The target surface covered by the binder combines a helix bearing hydrophobic side chains and histidines, a loop with both apolar and polar groups, and a short strand carrying a tyrosine. It belongs to a Fur family transcriptional regulator from Butyrivibrio, and the binder is a helical minibinder of 74 residues. All structures and binding effects here are computed, not measured.

Target sequence: MIMSARNYKTVSHSKIIEYLEANRDRMVKVQDIDNYLKDTGIEVNNSTIYRYLNKLSNDGVIMKYVANKGEMSSFQYVGDSGHNCREHLHLRCVRCEKIIHLECGFMKEIENHVMNHHGFSLICESSVLYGICRECRENEKNM

Starting binder: SSPEERFILGVLLNQAAARVMQGDRRTTSRFMARLIRMMGYSRREARRLGREILRAAKAGDPERFVRLIEEIVN

This is the structural model for those sequences.
């Protein structure tokens, strides 16, 4: 199929979202996205990829994680059919980097329970909790 | 504070550190220390631990602040 320059750009954006959505259970880096695009015959500058990822982050479709010194930022798909991504709780293992998504409805139930039973208003403005998953804890114990 | 209250405060500490990991510049060690004080820690100890958590988050070391928070809550 012969594609115009405008269609090429639109296809690259669609491929970026497709990749992010397919890998929603983990964080990805720009290099991962670049490799995926190249594998499908699309060459796009990293700066162009970053610009689109920043737009997606501002729109609430993905989360951006600030990198360690000398490392590139990481991104994770959190978008849904128009739902506010700030109502999702994401659990990330600091050892194996597995990410688990908890739905907003579950979080709302917890907030209501805490207010009703303990008189404490839980504020959930961040969508990420860091922890250590059961598998990683068991590996530490058995070493 | 009760074990449930300590757990909730630990979650809040974790979320605050995570926001720093996401580039938030407004979270302070003083905010961290206030949450730690609510768990019954002394003013001096809460300030020290709050600075440690913030330092770990700014360094991009979530394993360090997760283990610190675990110690604080337990």
């Amino acid at each position: 199929m012969i594609m115009s320059a405008r269609n090429y750009k639109t296809v690259s954006h669609s491929k970026i979202i497709e990749y992010l959505e397919a890998n929603r259970d983990r964080m990805v880096k720009v290099q991962d996205i670049d490799n995926y695009l190249k594998d499908t015959g699309i060459e796009v500058n990293n700066s162009t990829i970053y610009r689109y990822l920043n737009k997606l982050s501002n729109d609430g479709v993905i989360m951006k994680y600030v990198a360690n010194k000398g490392e590139m930022s990481s991104f994770q798909y959190v978008g849904d059919s128009g739902h506010n991504c700030r109502e999702h709780l994401h659990l990330r293992c600091v050892r194996c980097e597995k990410i688990i998504h908890l739905e907003c409805g579950f979080m709302k139930e917890i907030e209501n329970h805490v207010m009703n039973h303990h008189g404490f208003s839980l504020i959930c403005e961040s969508s990420v909790l860091y922890g250590i998953c059961r598998e990683c804890r068991e590996n530490e114990k058995n070493m | 504070s009760s074990p449930e209250e300590r757990f909730i405060l630990g979650v809040l500490l974790n979320q605050a550190a995570a926001r720093v990991m996401q580039g938030d510049r407004r979270t302070t060690s003083r905010f961290m220390a206030r949450l730690i004080r609510m768990m019954g820690y002394s003013r001096r100890e809460a300030r020290r631990l709050g600075r440690e958590i913030l330092r770990a988050a700014k360094a991009g070391d979530p394993e360090r602040f997760v283990r610190l928070i675990e110690e604080i809550v337990n």

The starting binder has no reliably predicted position on the target. It serves as the first working design, meaning the best design so far, from which each mutant is made.

## Mutant 1: M21K

Met21 lies in the binder's first helix, and without a dependable pose its partners are unknown. M21K makes predicted binding weaker. The lysine version cannot be placed reliably either, so no contact explains the cost of trading an apolar side chain for a charged one. Methionine stays.

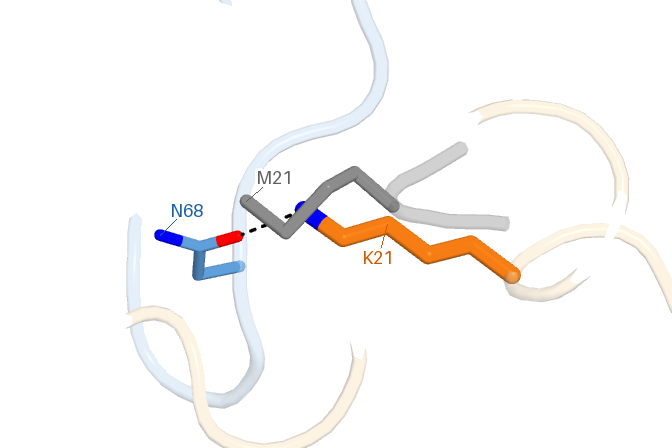
M21K with target Asn68, the old binder overlaid on the new pose; the old side chain is gray, the new one orange and the target blue. Here and below, any dashes link polar atoms that lie close in one sampled model; the text goes by what most predictions agree on, which may be fewer bonds.

## Mutant 2: G23H+E70Q

Binder Gly23 sits in a loop and Glu70 in the fourth helix, neither with assignable contacts. G23H+E70Q leaves the binder's modelled hold on the target looser than the working design's. The pose remains uncertain, so there is no structural explanation, and both mutations are dropped.

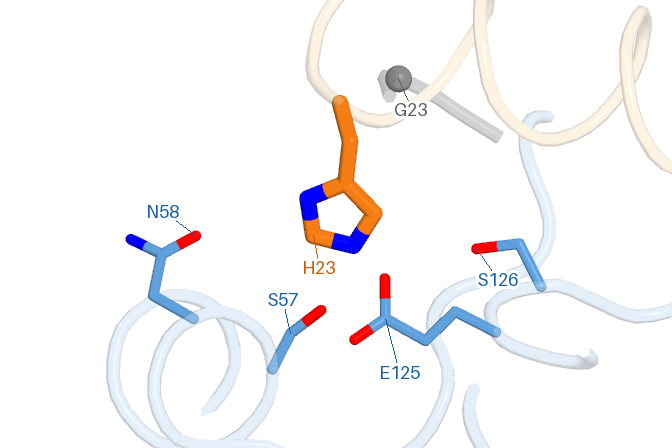
G23H with target Ser57, Asn58, Glu125 and Ser126, the old binder overlaid on the new pose.

## Mutant 3: E5D+F31Y

This pair shortens Glu5 in the binder's first helix and adds a hydroxyl to Phe31 in the second. Neither has known partners. With E5D+F31Y, binding is predicted to improve.

A credible pose now emerges. Binder Asp5 hydrogen-bonds to target His113 and His118, while Tyr31 rests against target Phe120. A carboxylate suits histidine donors and an aromatic ring suits phenylalanine, so either mutation could be responsible. Both enter the working design.

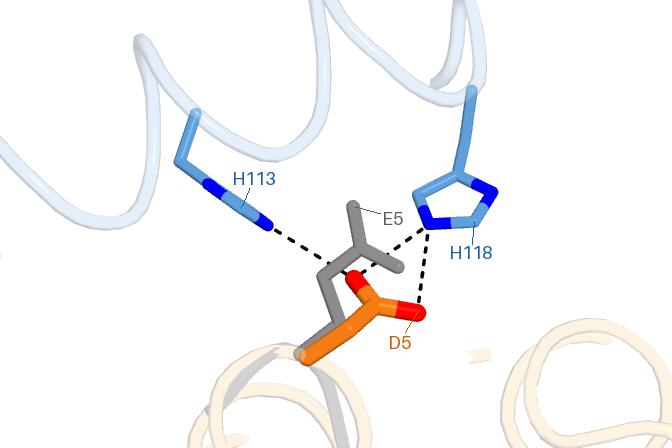
E5D with target His113 and His118, the old binder overlaid on the new pose.

## Mutant 4: I8L+G60Y

Ile8, in the binder's first helix, lies against target Ile110 and His113, and loop residue Gly60 grazes target Asn68. I8L+G60Y makes computed binding essentially no different. Leu8 keeps the old partners and adds target Phe106, while Tyr60 reaches target Val66. Extra contact does not necessarily bring a benefit, and neither mutation is kept.

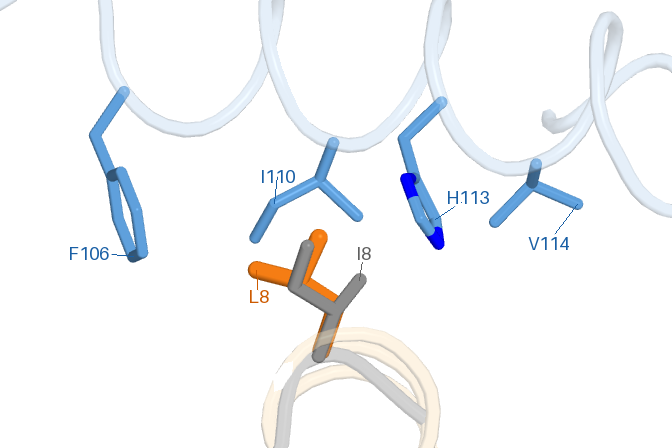
I8L with target Phe106, Ile110, His113 and Val114.

## Mutant 5: N14T+M21K

In the binder's first helix, Asn14 sits against target Leu129 and Tyr130 and hydrogen-bonds to the Tyr130 backbone. Binder Met21 touches the same tyrosine. N14T+M21K leaves the predicted hold far looser, and the binder loses its defined position.

Threonine may be too short to reproduce the backbone bond, and lysine may be a poorer neighbour for the ring. M21K was unfavourable alone in the starting binder, so the loss cannot be pinned on position 14. The pair is discarded.

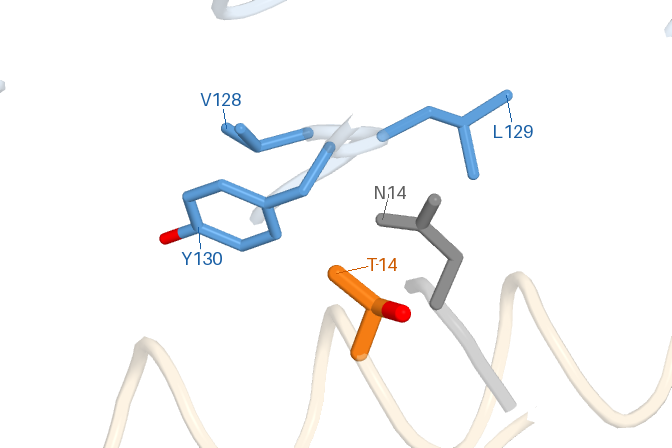
N14T with target Val128, Leu129 and Tyr130.

## Mutant 6: V11I+R34Q

Binder Val11, in the first helix, contacts target Ile110 and Leu129, and Arg34, in the second, leans on target Phe120. With V11I+R34Q, binding is expected to be about unchanged. Ile11 meets the same residues as valine, while Gln34 only brushes Phe120. There seems to be room for another methyl group at position 11, but the working design stays as it is.

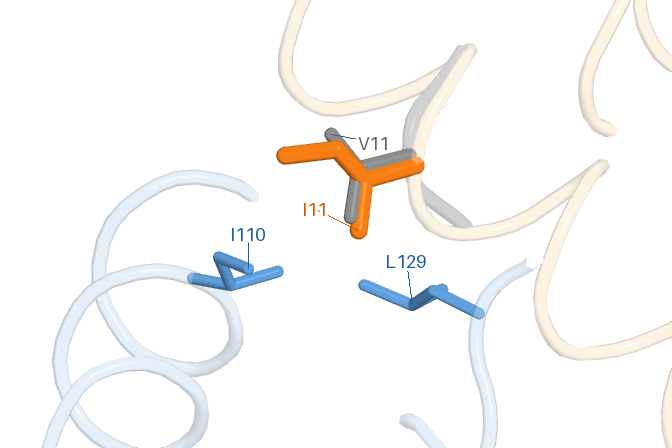
V11I with target Ile110 and Leu129.

## Mutant 7: I8Y+Q15E

Binder Ile8 touches target Ile110 and His113. Two turns along, Gln15 meets target Ser126 and hydrogen-bonds to its backbone. I8Y+Q15E makes predicted binding stronger.

Tyr8 retains the old packing and adds a hydrogen bond to target Glu109, and Glu15 bonds to the backbone of target Glu125 as well as Ser126. Elsewhere, binder Phe7 meets target Phe106 and binder Val66 meets target Ile132. Tyrosine offers a polar tip that isoleucine and leucine lack, and a carboxylate is well suited to a loop's backbone NH groups. Either could underlie the gain, and both are carried forward.

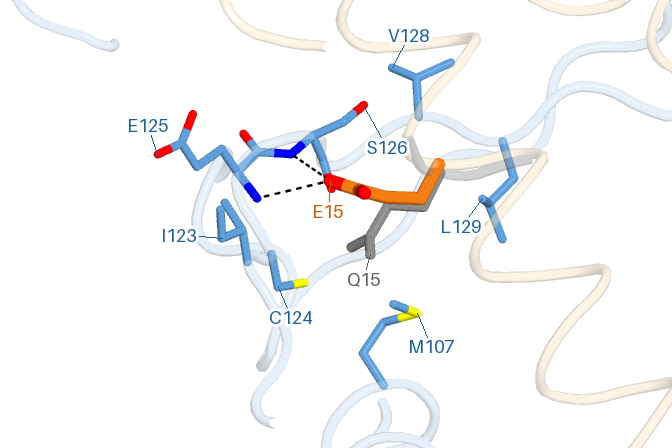
Q15E with target Met107, Cys124, Glu125, Ser126 and Leu129.

## Mutant 8: D5E+T27I

Binder Asp5 hydrogen-bonds to target His113 and His118, whereas loop residue Thr27 has no lasting target partner. D5E+T27I leaves the computed hold looser, so it is not kept.

Glu5 still bonds to both histidines, and Ile27 stays out of steady contact. Binder Tyr8 even gains target Phe106, and binder Arg19 forms a salt bridge with target Glu125. These contacts do not explain the decline. The more flexible glutamate may cost more to hold in place, or isoleucine may disturb the loop.

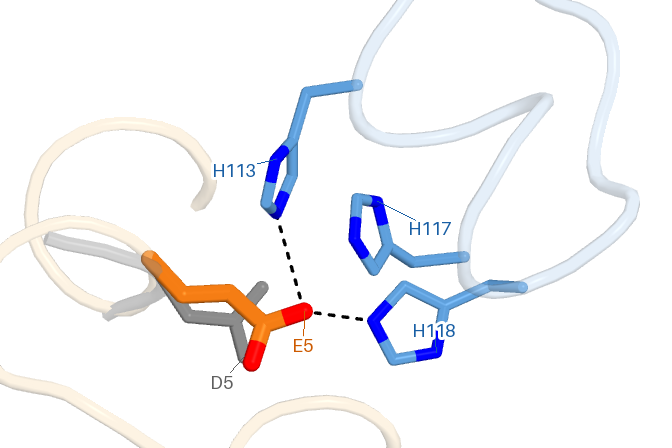
D5E with target His113, His117 and His118.

## Mutant 9: A18I

Ala18, in the binder's first helix, sets its methyl group against target Tyr130. With A18I, binding is predicted to be severely compromised.

Ile18 touches target Leu129 as well as Tyr130, but binder Val11 loses target Phe106 and Leu129, and binder Arg19 loses target Ser126. The branched side chain probably acts as a wedge where the helix needs to lie close. Alanine stays.

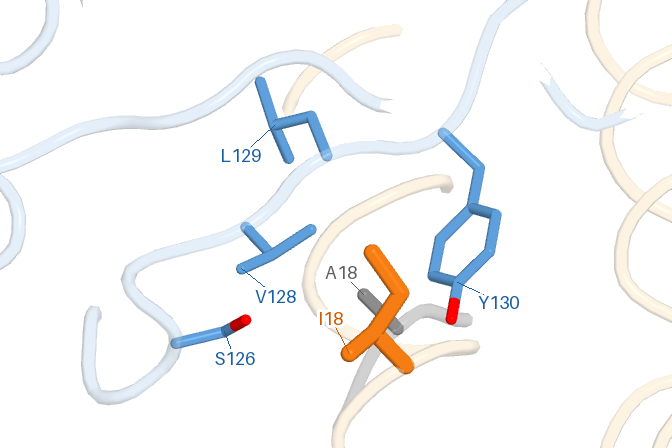
A18I with target Ser126, Val128, Leu129 and Tyr130.

## Mutant 10: D5F+G23P

Binder Asp5 engages target His113 and His118, and loop residue Gly23 makes only glancing contact with target Val66. D5F+G23P makes modelled binding much weaker, and no trustworthy pose remains. Phenylalanine cannot replace aspartate's hydrogen bonds, and proline forbids many backbone shapes open to glycine. Either could do the damage, and both are set aside.

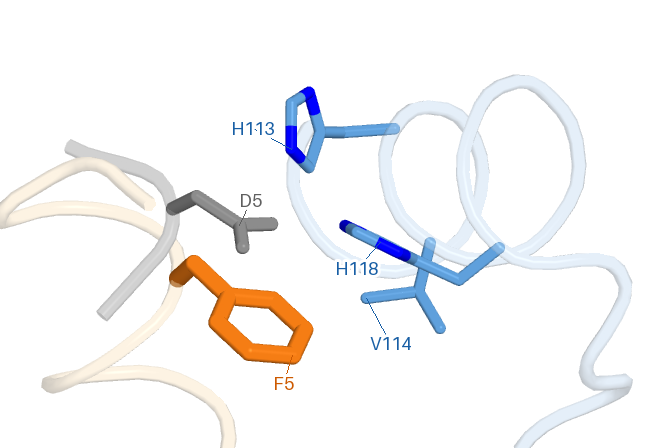
D5F with target His113, Val114 and His118.

## Mutant 11: R19Q+R67E

Arg19, in the binder's first helix, lies along target Glu125 and Ser126. Arg67, in its fourth, forms a salt bridge with target Glu140 but sits near the like charges of target Arg95 and Arg137. R19Q+R67E leaves the predicted hold looser.

Gln19 only skims the target loop from Ile123 to Ser126, and Glu67 finds no steady partner. Binder Glu15 loses its bond to target Glu125 and binder Val66 parts from target Ile132, although Ala18 gains target Val128. A weakened grip on the loop is a plausible cause, but the charge reversal may contribute. Both arginines stay.

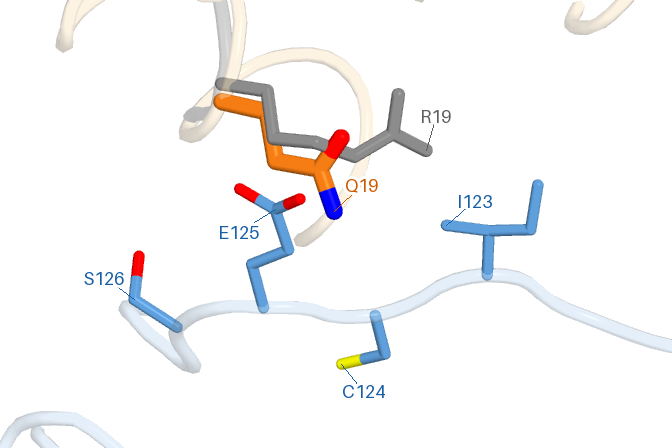
R19Q with target Ile123, Cys124, Glu125 and Ser126.

## Mutant 12: G60Y

Binder Gly60, in light contact with target Asn68, is now mutated alone. With G60Y, binding is expected to be essentially unaffected. Tyr60 settles against target Val66 and Asn68, but binder Glu63 loses its packing with target Arg95, and binder Glu4 approaches the like-charged target Glu109. These shifts may cancel, or this edge may matter little. Glycine is retained.

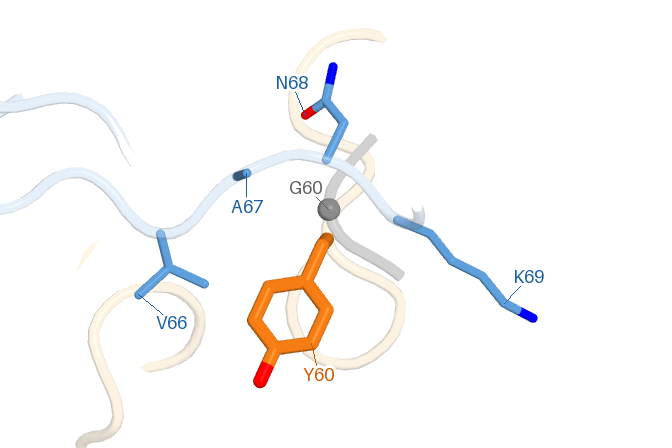
G60Y with target Val66, Ala67, Asn68 and Lys69.

## Mutant 13: F65I

Phe65, in the binder's fourth helix, rests on target Tyr130. F65I makes no appreciable difference to predicted binding and is not adopted.

Ile65 has no persistent target contact. Binder Tyr8 takes over target Phe106 from Val11, and Leu9 reaches target His118, while Arg67 loses its salt bridge and Glu4 nears target Glu109. The ring at position 65 appears dispensable, perhaps because other binder residues also cover Tyr130.

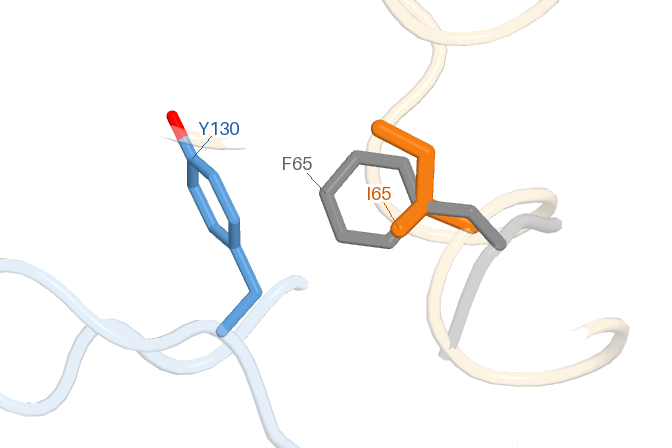
F65I with target Tyr130.

## Mutant 14: N14L+M38N

Binder Asn14 contacts target Leu129 and Tyr130, bonding to the latter's backbone, and Met38, in the second helix, covers target His118 and Phe120. N14L+M38N leaves the modelled hold far looser, with no dependable placement of the binder.

Leucine's side chain cannot make the backbone bond, and asparagine is a short, polar substitute for methionine against aromatic rings. Both mutants that replace Asn14 fare very badly, which suggests its amide matters, though neither isolates it. The pair is dropped.

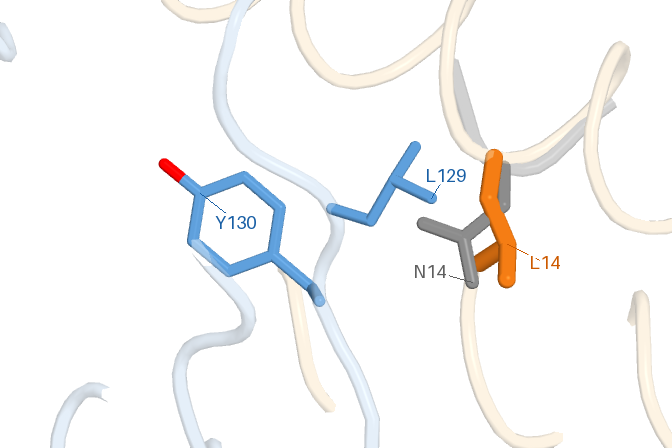
N14L with target Leu129 and Tyr130.

## Mutant 15: E15H+R34A

Binder Glu15 hydrogen-bonds to the backbone of target Glu125 and Ser126, and Arg34 lies against target Phe120. With E15H+R34A, computed binding stays about the same.

His15 keeps the Ser126 bond and touches target Met107, while Ala34 hardly reaches Phe120. Binder Arg19 gains a bond to the backbone of target Ile123, and Ala18 meets target Val128, which may offset the losses. A negative charge at position 15 thus seems optional. The working design is unchanged.

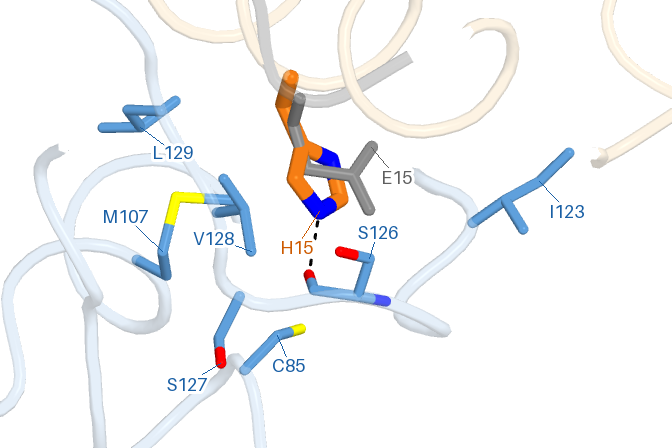
E15H with target Met107, Ile123, Ser126, Val128 and Leu129.

## Mutant 16: L12A

Leu12, in the binder's first helix, presses against target Ile110 and Leu122. L12A makes predicted binding stronger and joins the working design.

Ala12 touches only Leu122, but binder Leu9 now reaches target Val114, Arg19 meets target Ile123, and Tyr31 hydrogen-bonds to the Ile123 backbone. Packing is lost between binder Val11 and target Leu129, and between binder Glu63 and target Arg95. Leucine was probably a little too bulky, and trimming it may let the surrounding residues seat better.

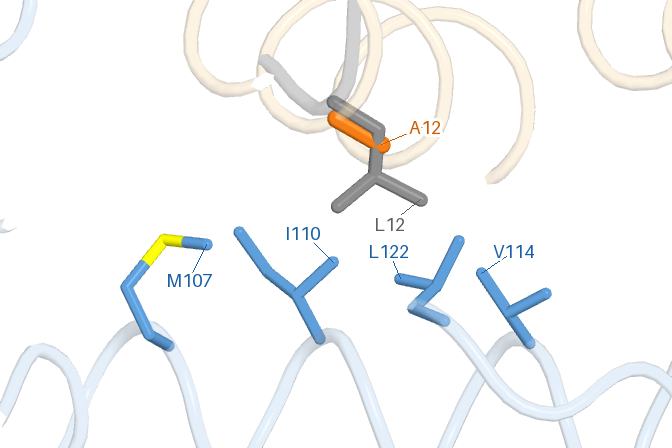
L12A with target Met107, Ile110, Val114 and Leu122.

## Mutant 17: R67A

Binder Arg67 pairs with target Glu140 while lying near the positive target Arg95 and Arg137. R67A leaves the predicted hold about as it was. Ala67 has no stable contact, and binder Val66 loses target Ile132. Removing an attraction along with nearby repulsions may roughly balance out. Arginine is retained.

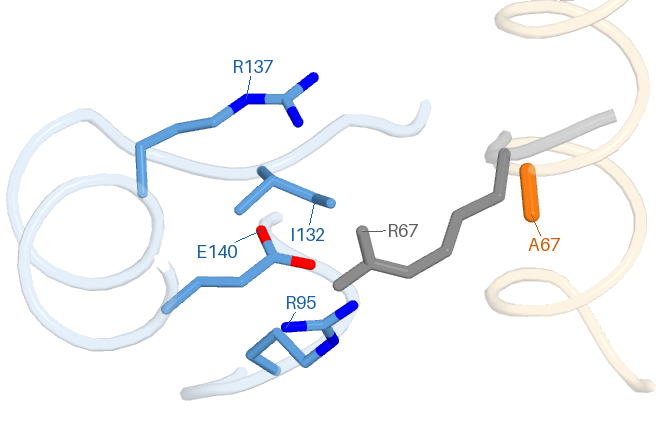
R67A with target Arg95, Ile132, Arg137 and Glu140.

## What this target wants

The best design overall is mutant 16, which carries E5D+I8Y+L12A+Q15E+F31Y. It has a confidently modelled interface and is predicted to bind far better than the starting binder.

Final binder: SSPEDRFYLGVALNEAAARVMQGDRRTTSRYMARLIRMMGYSRREARRLGREILRAAKAGDPERFVRLIEEIVN

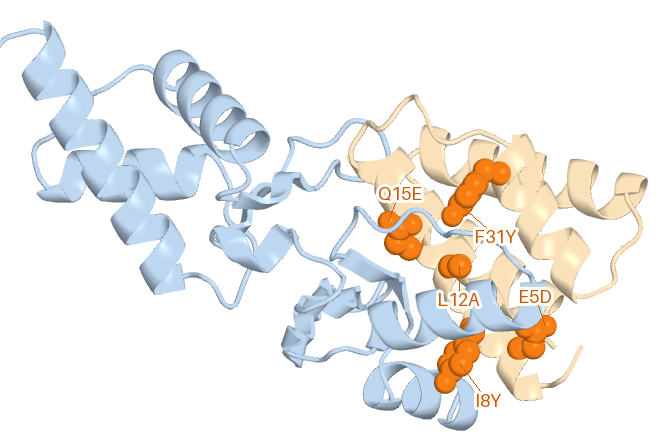
The whole final complex, with the target pale blue, the binder pale orange and side chains that differ from the start as orange spheres.

The predictions favor a first helix that lies close to the target and carries most of the interface. Alanine suits binder positions 12 and 18, where single mutations show bulkier residues faring worse, while a modest hydrophobic residue at 11 covers target Phe106 and Ile110.

Around this packing, the favored binder offers hydrogen-bonding groups: aspartate at 5 for target His113 and His118, tyrosine at 8 for target Glu109, asparagine at 14 for the backbone of target Tyr130, and glutamate, or apparently histidine, at 15 for the backbone near target Ser126. Binder Arg19 lies along that loop and Met21 against target Tyr130. From the second helix, Tyr31 and Met38 cover target Phe120. These preferences come from paired mutations, so each is less certain.

The predictions argue against bulk at 12 and especially 18, lysine at 21 and, more tentatively, apolar replacements at 5 or 14 and proline at 23. Binder positions 34, 60, 65 and 67 appear more forgiving, though no mutant altering them improves predicted binding.